Designing a minibinder against a bacterial Lrp/AsnC family transcriptional regulator

Target sequence: MAIMFKGETMKACAYILISVSVGKARQVFESLGKLPEVKQVDAISGPYDIIVRIEAFDFSVIGALVLDKIQAIEGVVDTITCHVIPMEN

Starting binder sequence: SEEKRRLERRLRRLRIIIRILKILARRVHYRIEELEAAGGGYEEEIAFLKRVLRILRRLAQDAIDYQGEVQIQLVNAP

Computed backbone of the complex, before any changes:
Amino acid sequence: MAIMFKGETMKACAYILISVSVGKARQVFESLGKLPEVKQVDAISGPYDIIVRIEAFDFSVIGALVLDKIQAIEGVVDTITCHVIPMEN
Amino acid sequence: SEEKRRLERRLRRLRIIIRILKILARRVHYRIEELEAAGGGYEEEIAFLKRVLRILRRLAQDAIDYQGEVQIQLVNAP
């Protein structure tokens, strides 16, 4: 027995916090905006420089996107993936 | 419950592991930048460190993905 959500596309979602090298923030921001899986890009204050919202099939697909596409961008120093945990029924 | 406490302990351990891997990865990243700035002669060491960085980042990301799975289990635990 499998429980399926009818009428909705089931996607995993994550927010990625990104720190960048000095002088690279605009360059990285623009590169992130070109990725189709990235649904929102914001430059932010605090210990990280950029936050993005990613949607993909599941957590492991999001992890692969982070490793293969986001961390590959010149100027990205570090990322923290914050997977969205469903709290609503 | 015992299941909930077990999951909470696992989450605490995962947070520590992830933090350590991220610290190590950041140090490797800046070492690569340092060697690249030195203007040549370090190509083999840079290549080695890039492989190490990729491994550390993969381990950290796998742990983060697993952490997400554990957090879902915790939310659903009785």

All structures and effects on binding described here were computed, and none was measured.

Variant 1. R58F and D65H changed helix 2 of the starting binder, the first reference. R58 had rested against target L67, and D65 had hydrogen-bonded to target H83. With these swaps introduced, binding was predicted to weaken greatly. The binder no longer had a reliable position on the target, so there were no new contacts to read and neither swap could be blamed alone.

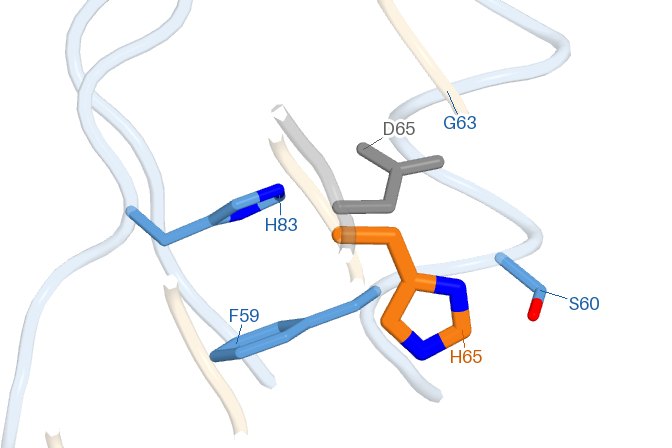
Binder swap D65H near target F59, S60, G63 and H83, with the old side chain gray, the new one orange and target residues blue. In every panel, a dashed line is a polar contact in that particular model; only those that persist from model to model count as bonds in the text.

Variant 2. Y30F and E33A altered helix 1, where Y30 lay against target V77 and E33 only grazed target S21. Once they were introduced, the binder was predicted to be neither tighter nor weaker. F30 kept the V77 contact, suggesting that the tyrosine hydroxyl was dispensable. A33 made no lasting contact, and binder R26 lost its salt bridge to target D78 at no evident cost.

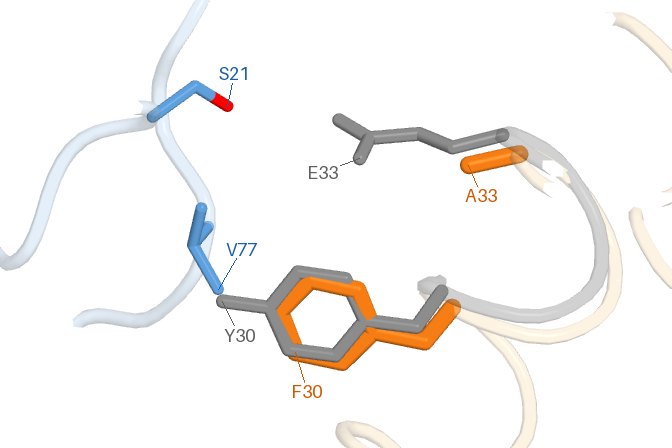
Binder swaps Y30F and E33A with target S21 and V77.

Variant 3. Y30F was paired with R58H, replacing the residues that touched target V77 and L67, respectively. Predicted affinity was maintained relative to the reference. Both new rings kept those contacts, and binder I72 picked up target I3. A leucine offers only nonpolar surface, so the charge of R58 was probably not what mattered there.

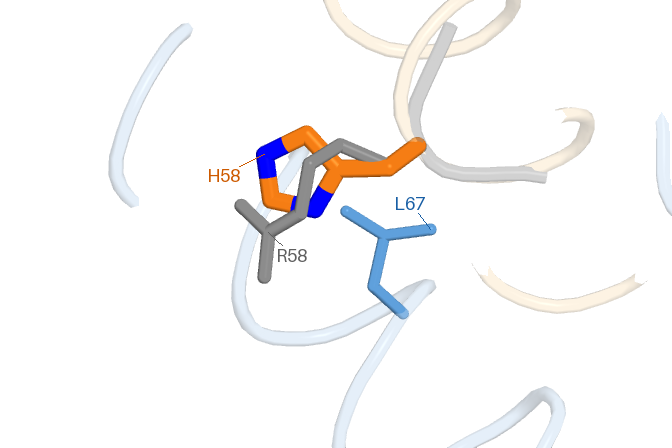
Binder swap R58H beside target L67.

Variant 4. K22S and D65Y changed a residue on each helix. K22 had formed a salt bridge with target D78 and a hydrogen bond to the backbone of target T79, while D65 bonded to target H83. The predicted effect on binding was a large reduction, and the binder could not be placed with confidence. Serine is short and uncharged, so losing the lysine's bonds was a plausible cause, though the tyrosine's share was unknown.

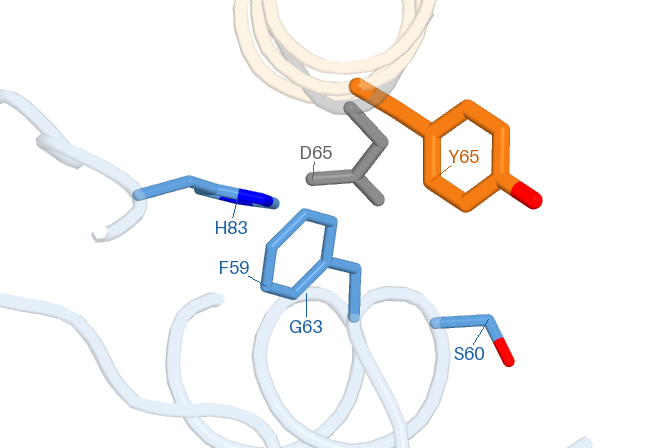
Binder swap D65Y with target F59, S60, G63 and H83.

Variant 5. D65Q and E69H lay a turn apart on helix 2, where D65 bonded to target H83 and E69 brushed target F59. With both in place, binding was expected to weaken. Q65 and H69 each leaned on F59, but the hydrogen bond to H83 was gone. The added packing may have been too little to make up for it.

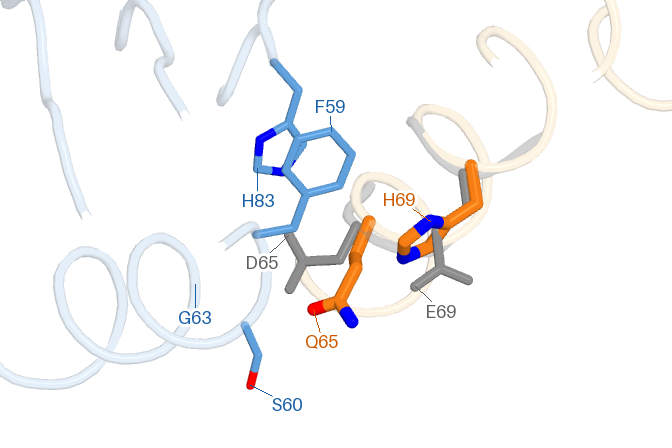
Binder swaps D65Q and E69H near target F59, S60, G63 and H83.

Variant 6. R57F and G68L came next, both on helix 2. R57 had lain along target Q71 and hydrogen-bonded to the backbone of target V77, whereas G68 scarcely met target F59 and I85. The swaps made the binder a much weaker one in the prediction, with no dependable bound arrangement. Phenylalanine cannot donate a side-chain hydrogen bond, which offered one explanation, but the leucine was not tested separately.

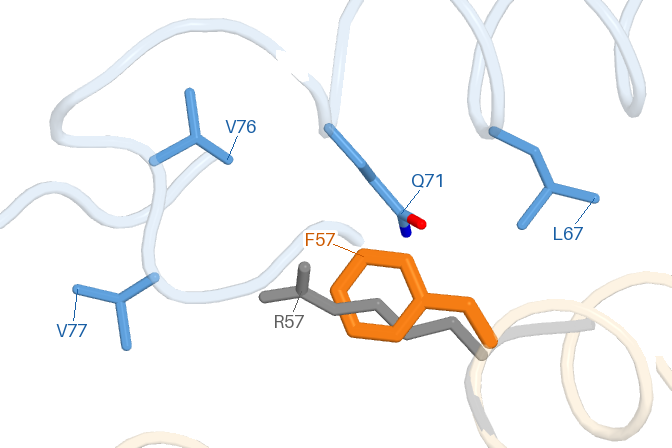
Binder swap R57F, laid onto the earlier design's pose, with target L67, Q71, V76 and V77.

Variant 7. R26N and Q61Y replaced polar residues on both helices. R26 had paired with target D78, and Q61 had fitted against target G63, V66 and L67 while hydrogen-bonding to target T81. Computed affinity decreased sharply, and the binder's placement became uncertain. Since variant 2 had tolerated losing the R26 salt bridge, suspicion fell more on the tyrosine, which may have been too large for the glutamine's niche.

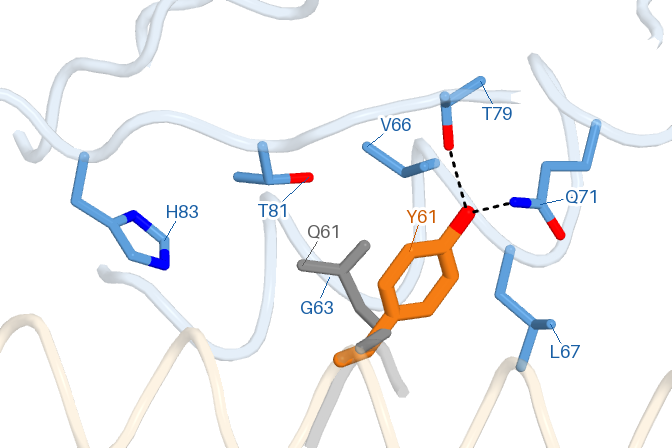
Binder swap Q61Y among target G63, V66, L67, Q71, T79, T81 and H83.

Variant 8. Y30E and I64V changed the residues resting on target V77 and T81, respectively. The modelled effect on binding was neutral. V64 still reached T81, but E30 had no stable partner. Binder H29 also left V77, and R26 let go of target D78. These helix 1 contacts apparently contributed little in this design.

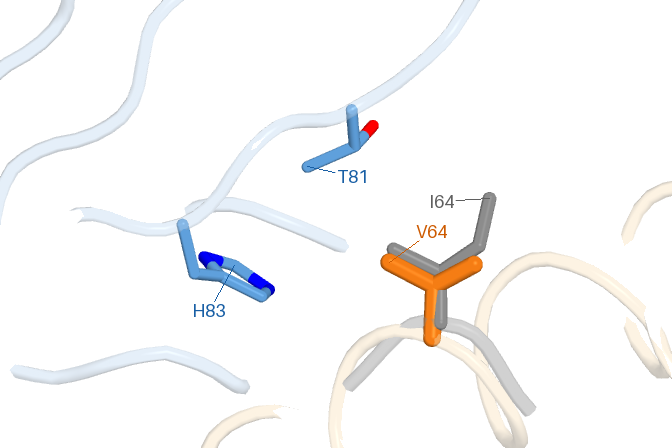
Binder swap I64V with target T81 and H83.

Variant 9. Q61W and D65L changed helix 2, where Q61 touched target G63, V66, L67 and T81, and D65 bonded to target H83. With these swaps, predicted binding weakened greatly, and no trustworthy complex emerged. As in variant 7, a large ring at position 61 accompanied the loss, which was consistent with crowding. The pair also removed the groups that had hydrogen-bonded to T81 and H83.

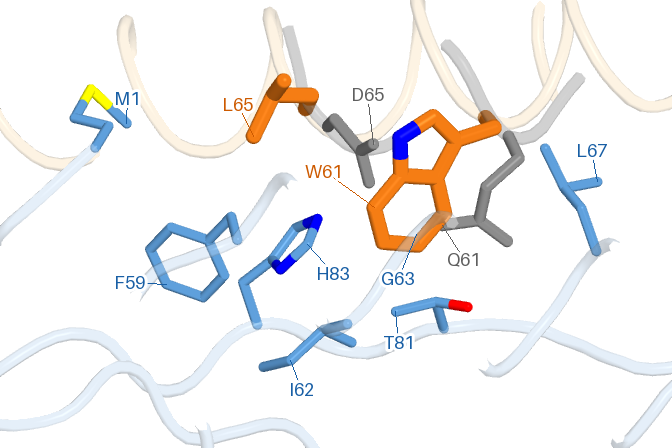
Binder swaps Q61W and D65L with target M1, F59, I62, G63, L67, T81 and H83.

Variant 10. H29Y and D65N replaced the histidine lying on target V77 and the aspartate bonded to target H83. Once they were introduced, the binder was predicted to be tighter. Y29 hydrogen-bonded to target S21 and covered V76 as well as V77, while N65 kept the H83 bond and added contact with target F59. Binder R57 gained a bond to the backbone of target V76, although R26 lost its salt bridge. Both swaps seemingly extended the interface while preserving their old contacts. This variant became the reference.

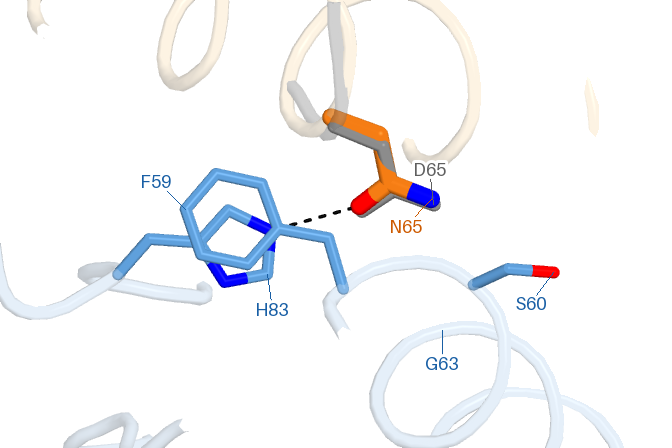
Binder swap D65N near target F59, S60, G63 and H83.

Variant 11. Y30N and R57H were made on that background. Y30 had touched target V77, and R57 had lain on target Q71 while bonding to the backbones of V76 and V77. Predicted affinity decreased. H57 kept the Q71 contact but neither bond, and N30 made no persistent contact. Binder Y29 also lost target V76, and E33 lost a hydrogen bond to target S21. Position 30 had tolerated other swaps, so the arginine's reach and hydrogen-bond donors were the likelier loss.

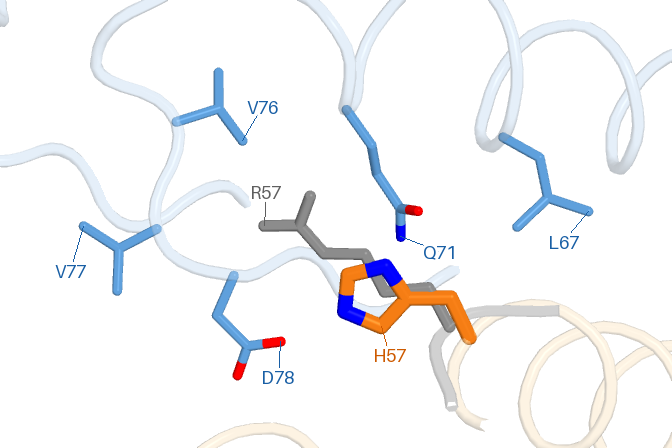
Binder swap R57H with target L67, Q71, V76, V77 and D78.

Variant 12. K22R and G68F changed both helices. K22 had engaged target D78, I80 and the T79 backbone, while G68 barely reached target F59 and I85. The predicted effect on binding was an improvement. R22 kept the lysine's contacts and added a hydrogen bond to target Y48. F68 lay across target F59, H83 and I85, plausibly filling space that glycine had left empty. Binder I64 gained target I80, whereas N65 and I72 gave up F59, and Q61 gave up V66. Both swaps were carried into the new reference.

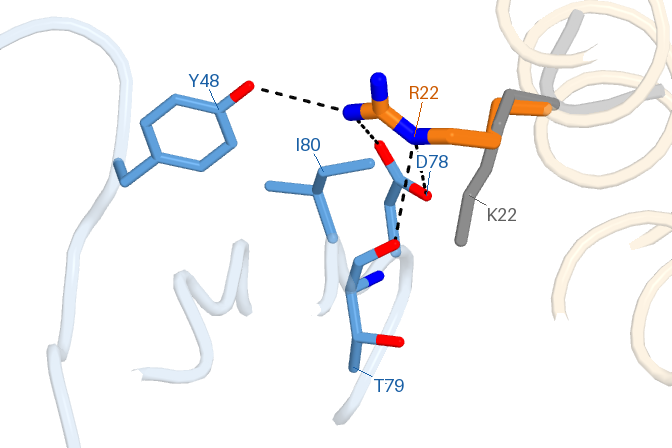
Binder swap K22R beside target Y48, D78, T79 and I80.

Variant 13. F68V and V75Y altered the far end of helix 2, where F68 covered target F59, H83 and I85, and V75 touched target M87. With this pair, binding was predicted to weaken. V68 reached the same residues, and Y75 met I85 and M87. Elsewhere, binder I64 lost target I80, while R26, R58 and I72 regained contacts. The tally of partners did not explain the result, but valine probably buried less surface than phenylalanine.

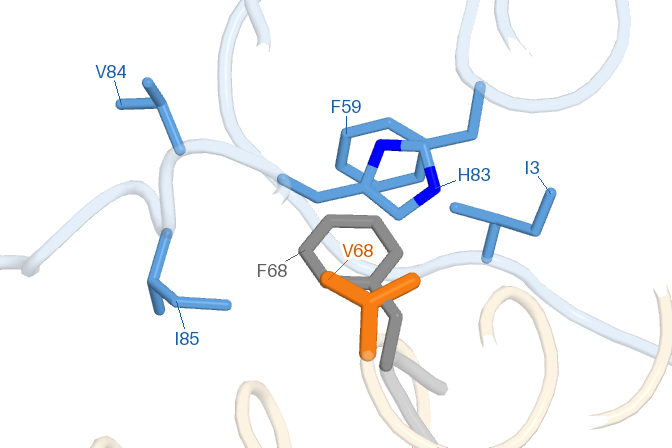
Binder swap F68V with target I3, F59, H83, V84 and I85.

Variant 14. I64E and N65F changed neighbors on helix 2. I64 had rested on target I80 and T81, and N65 had bonded to target H83. Once swapped, the binder became tighter in the prediction. E64 kept both contacts and added a hydrogen bond to the T81 backbone. F65 traded the H83 bond for packing against target M1, I3, F59 and H83. Binder F68 reached target M10, Q61 regained V66 and R26 regained D78, while R22 lost its T79 bond. Broad nonpolar burial could apparently replace the polar bond at position 65, at least alongside E64 and F68. This variant became the reference.

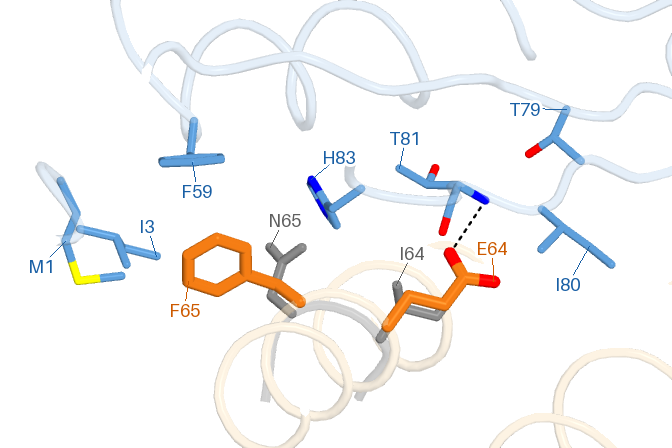
Binder swaps I64E and N65F with target M1, I3, F59, T79, I80, T81 and H83.

Variant 15. L11I on helix 1 and E45R on helix 2 replaced residues with no regular target contact. Computed affinity was maintained, and neither new side chain engaged the target. Binder R22 exchanged its contacts with target Y48 and I80 for the T79 backbone bond, and R26 lost D78. Such shifts after distant swaps suggested that these arginine contacts were loosely held.

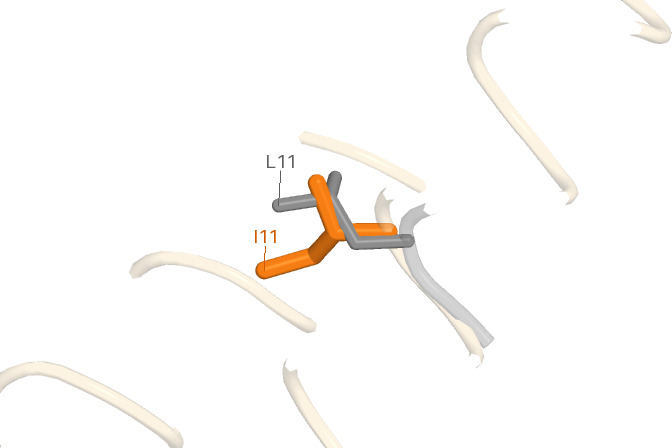
Binder swap L11I, with no target residue close enough to be drawn.

Variant 16. Y29V and F65V put valines in place of aromatic rings. Y29 had engaged target S21, V76 and V77, and F65 had touched target M1, I3, F59 and H83. The predicted effect was a large reduction in binding. V29 retained only V77, and V65 hardly reached H83. Binder F68 and I72 both lost target M10, and E64 lost I80 while gaining a hydrogen bond to T81. Valine was probably too short to do either ring's job, though the cost could not be divided between them.

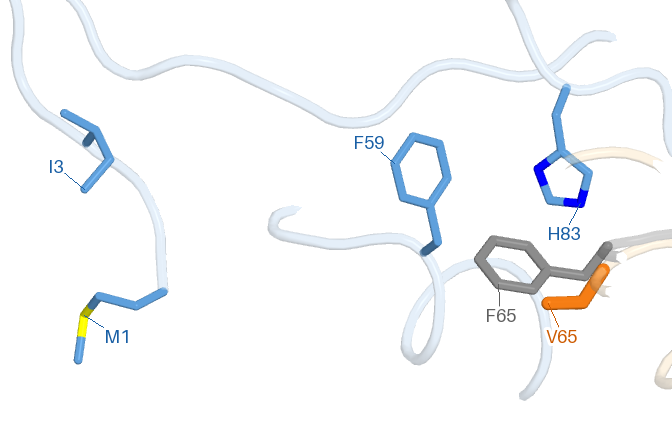
Binder swap F65V near target M1, I3, F59 and H83.

Variant 17. R27I and V75Y replaced a helix 1 arginine that had no steady partner and a valine that now rested on target F5. With these swaps, binding was expected to stay about the same. I27 remained unengaged, and Y75 met target I85 and M87 instead of F5. Binder E64 gained a bond to T81, while F68 and I72 lost M10. The tolerance of Y75 here pointed toward F68V as the costly swap in variant 13, although the backgrounds differed.

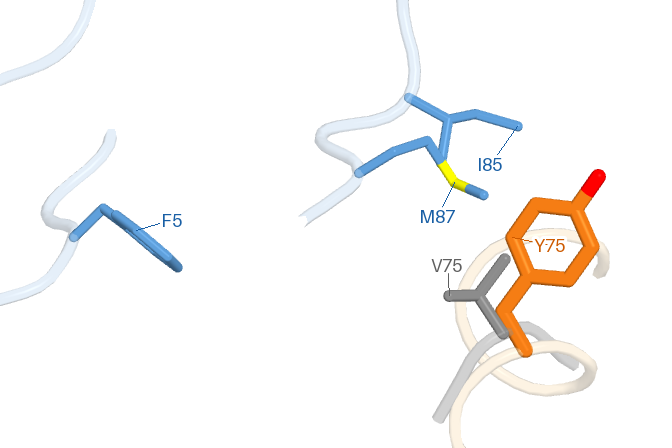
Binder swap V75Y with target F5, I85 and M87.

Variant 18. Y30H and V75A shrank the side chains touching target V77 and F5, respectively. The resulting binder was predicted to be neither tighter nor weaker. H30 and A75 kept those contacts, and binder N76 gained hydrogen bonds to the backbones of target M4 and K6. Those bonds brought no evident benefit, perhaps because this end of the target was flexible.

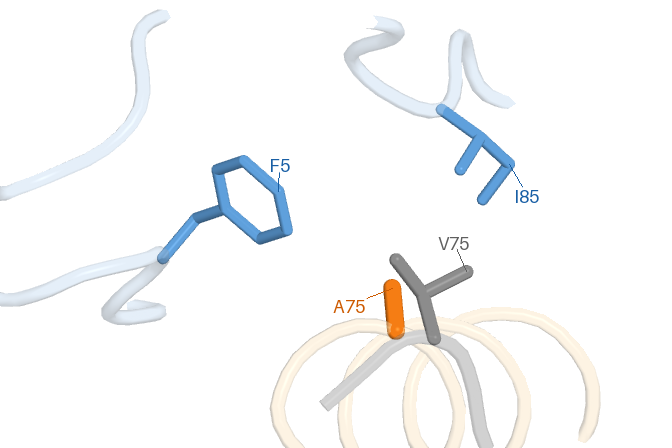
Binder swap V75A beside target F5 and I85.

Variant 19. Q67E accompanied V75Y on helix 2. Q67 had made no sustained contact, and V75 had touched target F5. Predicted affinity was maintained. E67 stayed free of the target, and Y75 again met I85 and M87. Binder F65 lost target M1 and I3, and F68 lost M10, suggesting that the target's N-terminal segment mattered less than the surface around F59 and H83.

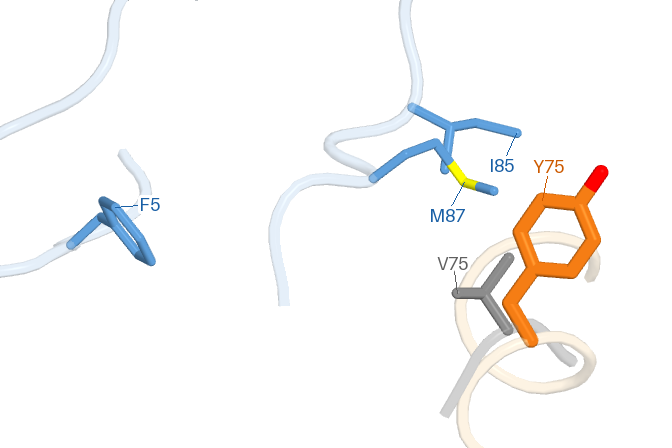
Binder swap V75Y near target F5, I85 and M87.

The best design was variant 14, which differed from the start by K22R, H29Y, I64E, D65F and G68F. It had a confidently modelled interface and was predicted to bind far better than the starting binder.

Final binder sequence: SEEKRRLERRLRRLRIIIRILRILARRVYYRIEELEAAGGGYEEEIAFLKRVLRILRRLAQDAEFYQFEVQIQLVNAP

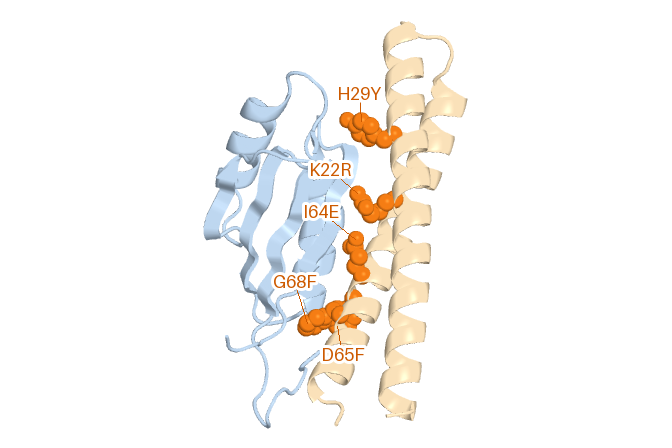
The whole final complex, with the target pale blue, the binder pale orange and the side chains that differ from the start shown as orange spheres.

For this target, the predictions favored a binder whose helix 2 covered F59, H83 and I85 with nonpolar rings, supplied by phenylalanines at positions 65 and 68. Along the same helix, they favored glutamine at 61 near target G63, V66, L67 and T81, and arginine at 57 to reach the backbones of target V76 and V77. Glutamate at 64 added a bond to target T81. On helix 1, they favored a long, positively charged side chain at 22 for target D78, and tyrosine at 29 to span target S21, V76 and V77. Binder positions 30 and 75 were permissive. Because swaps always came in pairs, each preference remained an inference.

The predictions argued against large rings at 61, short side chains at 22, replacing R57, and valine at 29, 65 or 68. Position 65 called for particular care: asparagine and phenylalanine appeared in improved variants, whereas histidine, tyrosine, glutamine and leucine appeared in poorer ones, each with a second swap and before F68 was present. Overall, the predictions favored keeping the polar anchors at 22, 57 and 61 while extending aromatic coverage on either side of them.